Q: The target is a KTSC domain-containing protein from Methanomicrobiales: MNMVWDRHVSNGIRELGYDVETHTLAVVFPGKKTVLHAPVPYELYASLFHSYNPERVYRETIKDKIPVVTAR

The starting design is a 94-residue minibinder: SSRVERVFAKLNRGIQTAAALRRAGARGPGARRIRAELRRVVAEARRLERSPEVDEFAREDAREHGVDAARLASKFRRTLRTLARLLRILLRRN

Modelled complex:
């Protein structure tokens, strides 16, 4: 797994990581809880990453729609 | 469209192209030419990250979306850096 990170996200998400080869999204929330989702298409990651309100986009498009996975 | 918008579009298309080449295991002169072009996009994004054009674009966009222009400029710079890193990773040898 080779993730590229943005560690300065705001508005309810602290950090975002994405592995474009496995389509794995990592979301780090305040309080340091990390959740992994796959498969997250690049375009969906891009919409989240470019958003002015990433936490809202996460809730609406990812949280209950794309399986949570465990890191290996 | 602004140079900032054009570079974002090149990065987004380039990432998808590079990912497709990598999945297919594409090699040879055609794939090498495409990868070389995409490395130039990475370099363009790095130059743009340092450019006042990002601040200019951020001021225009901040008015449209009601956000602080300096914060938006920082976000655009981080976005350019992150997308350029993603593209660069996809262009490395397996």
């Amino acid at each position: 797994m080779n993730m590229v990170w943005d560690r300065h996200v705001s508005n309810g998400i602290r950090e975002l990581g994405y592995d474009v080869e496995t389509h794995t999204l990592a979301v780090v929330f305040p309080g340091k809880k990390t959740v992994l989702h796959a498969p997250v298409p690049y375009e969906l990651y891009a919409s989240l990453f470019h958003s002015y309100n990433p936490e809202r986009v996460y809730r609406e498009t990812i949280k209950d729609k794309i399986p949570v996975v465990t890191a290996r | 469209s602004s140079r900032v918008e054009r570079v974002f579009a090149k990065l987004n298309r380039g990432i998808q192209t590079a990912a497709a080449l990598r999945r297919a295991g594409a090699r040879g002169p055609g794939a090498r030419r495409i990868r070389a072009e995409l490395r130039r996009v990475v370099a363009e994004a790095r130059r743009l990250e340092r450019s006042p054009e990002v601040d200019e674009f951020a001021r225009e966009d901040a008015r449209e979306h009601g956000v602080d222009a300096a914060r938006l400029a920082s976000k655009f710079r981080r976005t350019l850096r992150t997308l350029a890193r993603l593209l660069r990773i996809l262009l490395r040898r397996n």

How does it sit?

A: Binder helix 1 lies against target Y42, H50 and E21, and helix 3 reaches target Y52. Helix 4 runs from there past target F49 and D6 to V4 and V20. All structures and binding effects here are computed predictions, not experimental findings.

Q: Each step changes the best design so far. What does binder F76→L do?

A: F76, in helix 4, has no steady target contact. Predicted binding is unchanged. Leucine finds no partner either, and F76 stays.

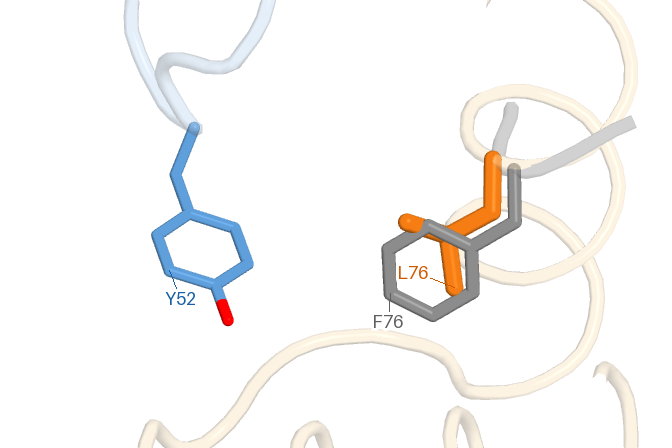
F76→L near target Y52, with the old side chain gray, the new one orange and target residues blue. Each close-up shows one of several predicted models, with close polar atoms joined by dashes; the text counts only contacts that most of the models share.

Q: And R85→M, in the same helix?

A: R85 grazes target V4 and W5. The modelled interface is about as good as before. Methionine rests on V4, and binder K75 gains a hydrogen bond to the target's S51 backbone, but these bring no clear advantage, so R85 remains.

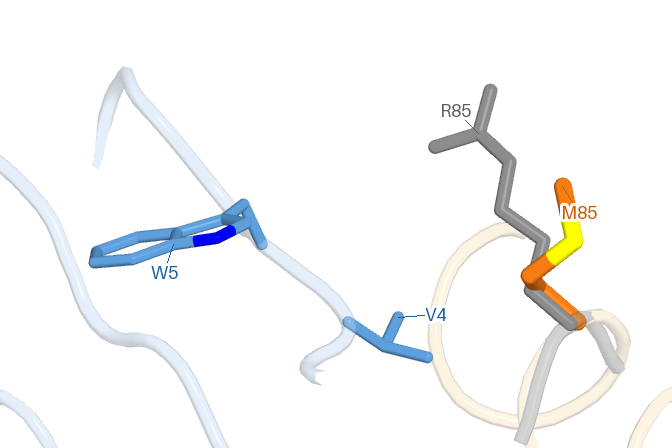
R85→M beside target V4 and W5.

Q: What about Q16→Y in helix 1?

A: Q16 lies against target Y42. The replacement is a predicted loss. The variant cannot be placed reliably, so poor accommodation of the ring is only a guess.

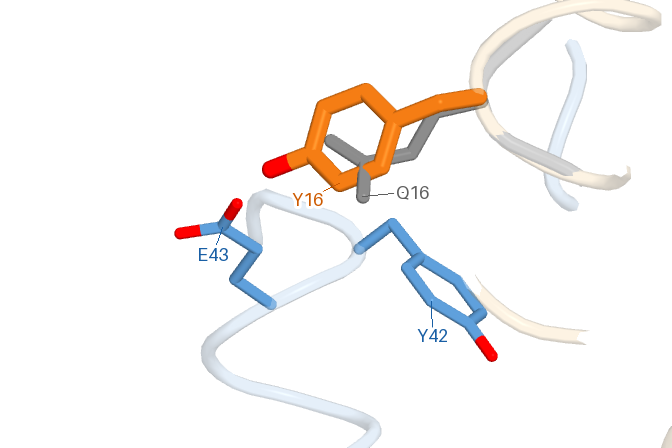
Q16→Y overlaid on the earlier pose, by target Y42 and E43.

Q: How does L72→N fare?

A: L72, in helix 4, leans on target Y52. The modelled interface improves, and N72 is carried forward. Asparagine only brushes Y52, while binder K75 settles against that ring and loses its hydrogen bond to the target's F49 backbone. These shifts do not clearly explain the gain.

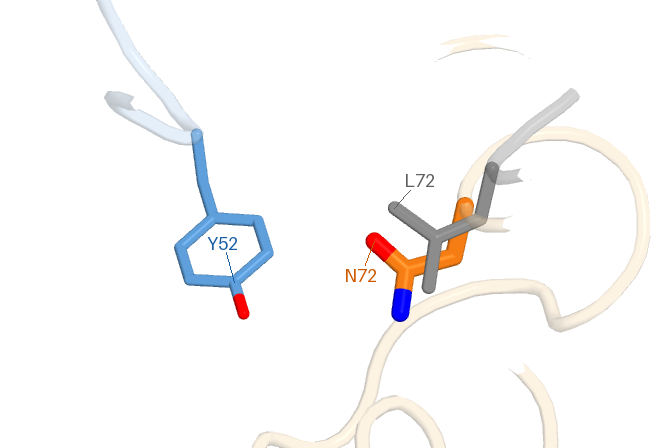
L72→N beside target Y52.

Q: What happens with Q16→W?

A: Glutamine again starts against target Y42. Predicted binding is sharply reduced, and no dependable pose emerges. Taken with tyrosine, this suggests that large aromatics fit poorly here.

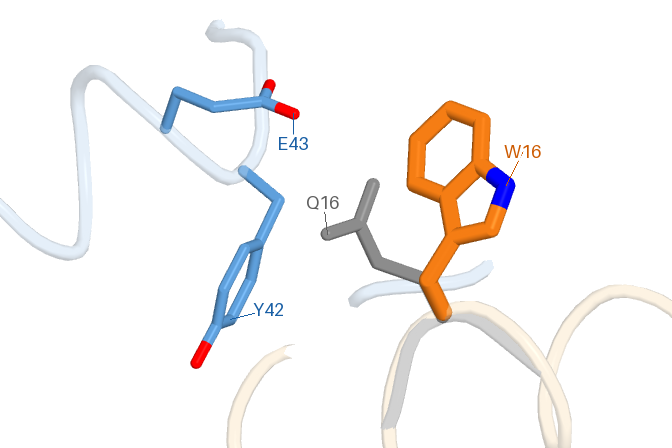
Q16→W overlaid on the earlier pose, by target Y42 and E43.

Q: And Q16→L, at that same contact with target Y42?

A: The modelled interaction holds level, so Q16 stays. Leucine preserves the contact, suggesting that moderate size matters more here than polarity.

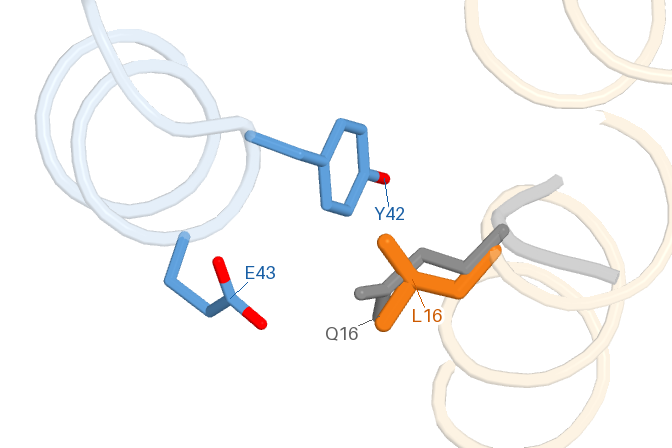
Q16→L near target Y42 and E43.

Q: What does V67→Y do?

A: V67, in a binder loop, touches target Y52. The replacement is predicted to destabilize the complex greatly. Its placement is uncertain, though tyrosine may be too bulky for the space valine occupies.

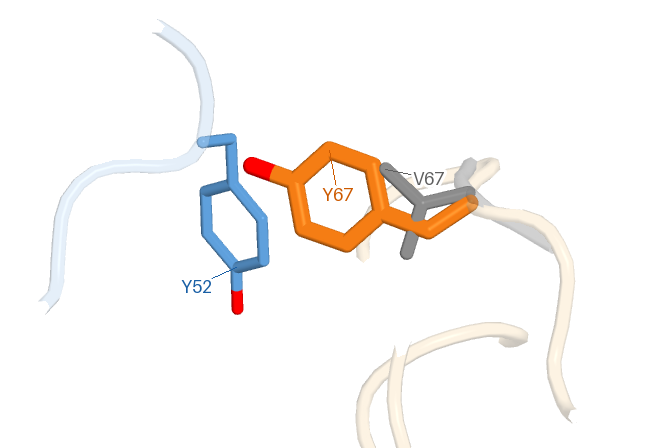
V67→Y overlaid on the earlier pose, by target Y52.

Q: What about T82→I in helix 4?

A: T82 rests on target F49. This is a large predicted gain, and I82 is kept. Isoleucine contacts target V4 and D6 as well as F49; branched like threonine but larger and nonpolar, it probably covers this largely hydrophobic patch better. Binder I89 also gains contact with target V20 and E21, while binder Q16 leaves target Y42 and binder K75 leaves target Y52.

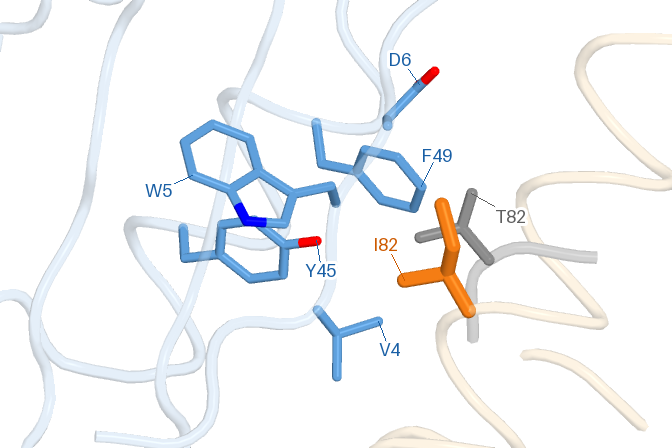
T82→I among target V4, W5, D6, Y45 and F49.

Q: And L86→Q, a turn along?

A: L86 nestles against target V4, Y18 and V20. The modelled interface deteriorates badly. Glutamine touches target V4 and Y45 instead, while binder R85 and I89 lose packing contacts. A polar amide seems ill suited to this greasy surface.

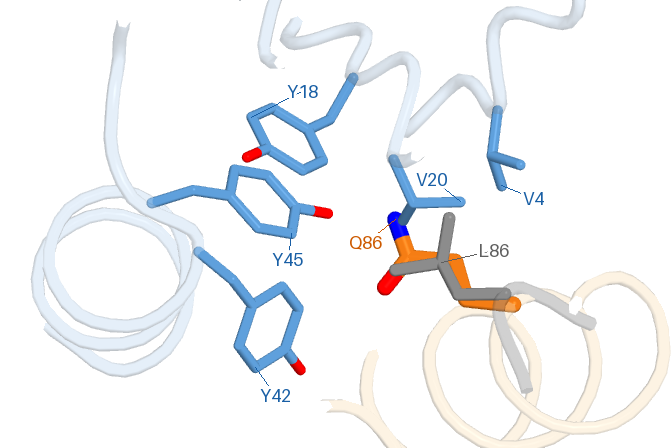
L86→Q among target V4, Y18, V20, Y42 and Y45.

Q: How does I82→R fare?

A: I82 spans target V4, D6 and F49. The predicted loss is large, with no trustworthy pose. Although D6 offers an opposite charge, burying a long, charged side chain between V4 and F49 is probably costly.

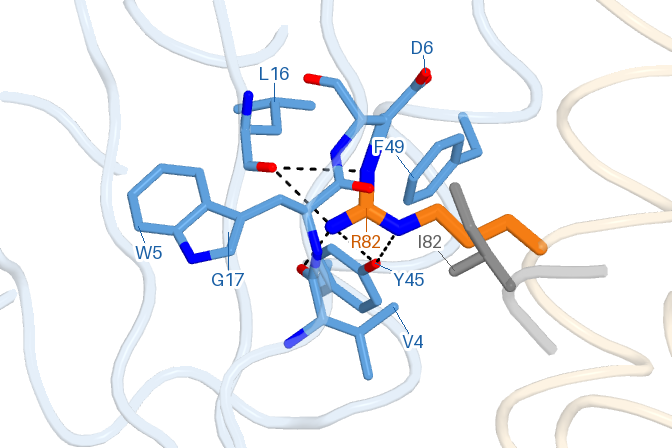
I82→R overlaid on the earlier pose, with target residues including V4, D6 and F49.

Q: What comes of I89→L?

A: I89, in helix 4, contacts target N2, V20 and E21. The modelled interaction gets much weaker. Leucine merely skims target V4, and binder R85 loses its V4 contact, although binder Q16 regains target Y42. Both side chains are hydrophobic and similar in size, so the position of the branch likely matters.

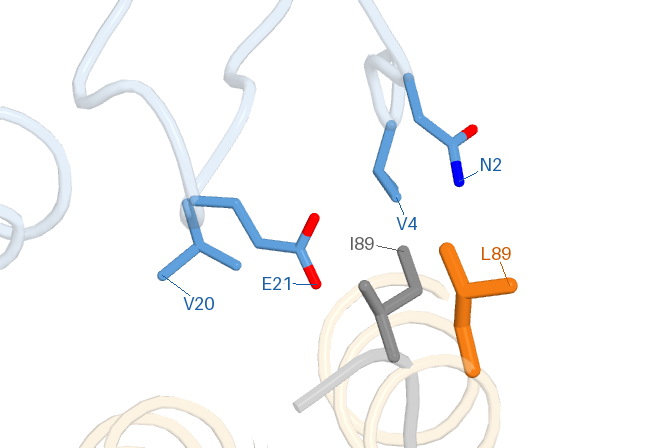
I89→L near target N2, V4, V20 and E21.

Q: And D61→F in helix 3?

A: D61 forms a hydrogen bond with target Y52. Predicted binding is reduced. Phenylalanine cannot make that bond and hardly reaches the tyrosine, apparently offering little in exchange.

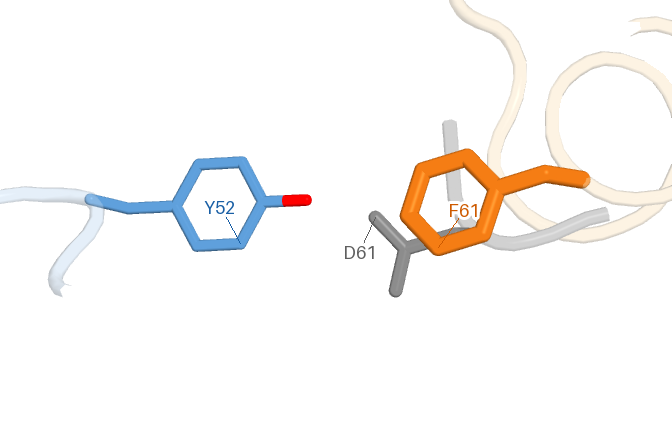
D61→F beside target Y52.

Q: What does H65→Y do in that helix?

A: H65 sits against target Y52. The modelled interface deteriorates. The new tyrosine makes only glancing contact, perhaps because its larger ring cannot settle where histidine does.

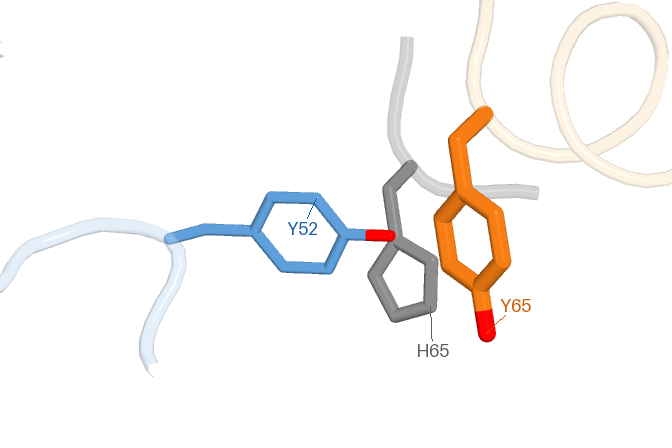
H65→Y beside target Y52.

Q: What about R78→M in helix 4?

A: R78 forms a salt bridge with target D6, lies against target H8 and hydrogen-bonds to its backbone. The step is a predicted loss. Methionine only brushes target D6 and F49, and the missing charge and hydrogen-bond donors are the likely cause.

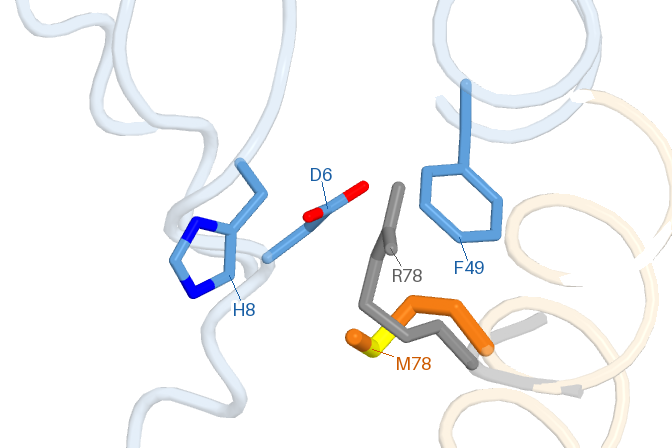
R78→M near target D6, H8 and F49.

Q: And H65→W, replacing the histidine against target Y52?

A: It is predicted to destabilize the complex. Tryptophan scarcely meets Y52, again suggesting that a bigger ring fits less well.

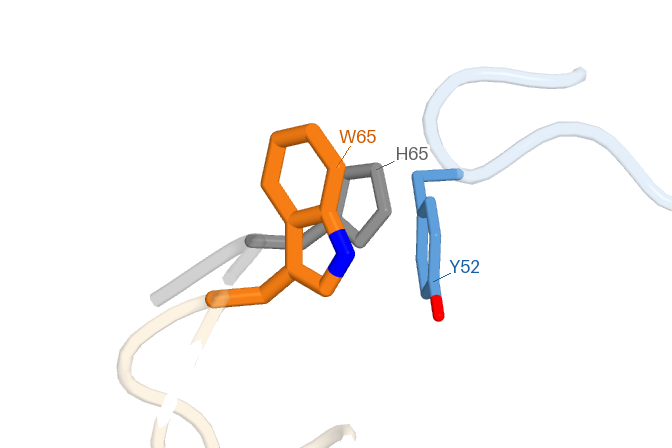
H65→W beside target Y52.

Q: How does N12→I fare in helix 1?

A: N12 both touches and hydrogen-bonds to target Y42. Predicted binding is greatly reduced. Isoleucine loses the bond and most of the contact, so the small amide probably helps anchor this helix.

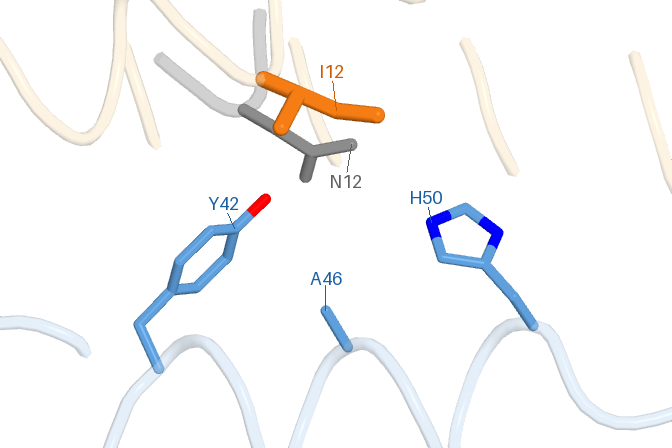
N12→I near target Y42, A46 and H50.

Q: What happens with T79→Q?

A: T79, in helix 4, rests on target F49. The modelled interaction gets much stronger, and Q79 joins the best design so far. Glutamine keeps the contact and adds a hydrogen bond to the F49 backbone, plausibly through its longer reach. Binder N12 also gains a hydrogen bond to target H50, and binder Q16 and L86 meet target Y42 and Y45, respectively.

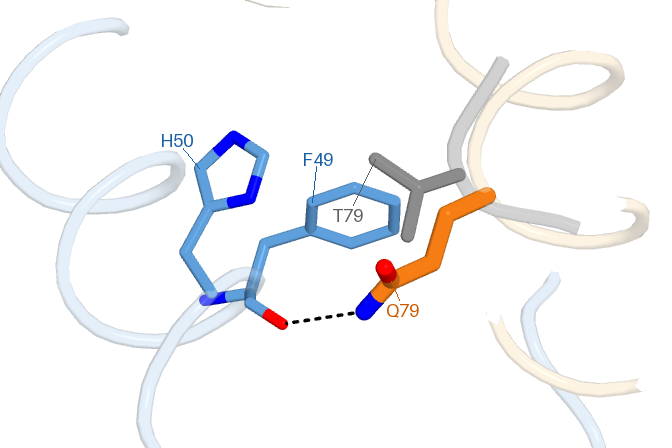
T79→Q beside target F49 and H50.

Q: And H65→R?

A: H65 still leans on target Y52. Predicted binding is essentially unchanged, so histidine stays. Arginine keeps the contact and adds a hydrogen bond to Y52, but binder I89 loses target N2, which may offset it.

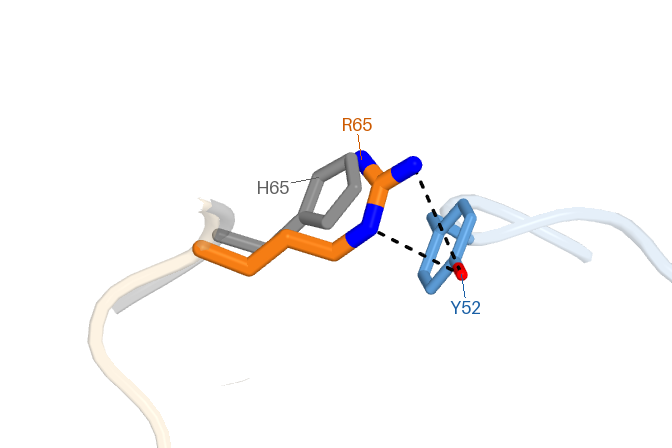
H65→R beside target Y52.

Q: Which design is best overall?

A: The one carrying L72→N, T82→I and T79→Q, a large predicted gain over the start with a confidently modelled interface: SSRVERVFAKLNRGIQTAAALRRAGARGPGARRIRAELRRVVAEARRLERSPEVDEFAREDAREHGVDAARNASKFRRQLRILARLLRILLRRN

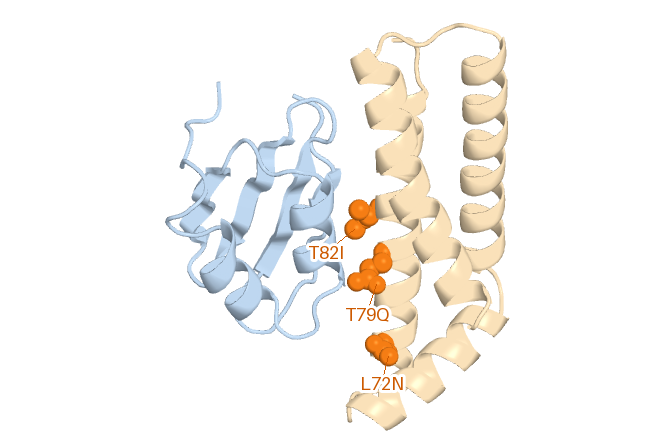
The final complex, with the target pale blue, the binder pale orange and side chains changed from the start as orange spheres.

Q: What does this target want from a binder?

A: The predictions favor a hydrophobic ridge on binder helix 4, with I82, L86 and I89 covering target F49, V4, Y18 and V20. Charge at 82, a polar amide at 86 and even altered branching at 89 all bring large predicted losses.

Around that ridge they favor polar side chains with specific partners: binder Q79 with the target's F49 backbone, R78 with target D6 and H8, N12 with target Y42 and H50, and D61 with target Y52. The nonpolar replacements tried at 12, 61 and 78 all weaken the modelled interaction, and asparagine is preferred to leucine at 72, for unclear reasons.

They disfavor bulky aromatics at binder positions 16, 61, 65 and 67, even though each faces a target tyrosine. Leucine at 16 and arginine at 65 are tolerated, without a predicted gain.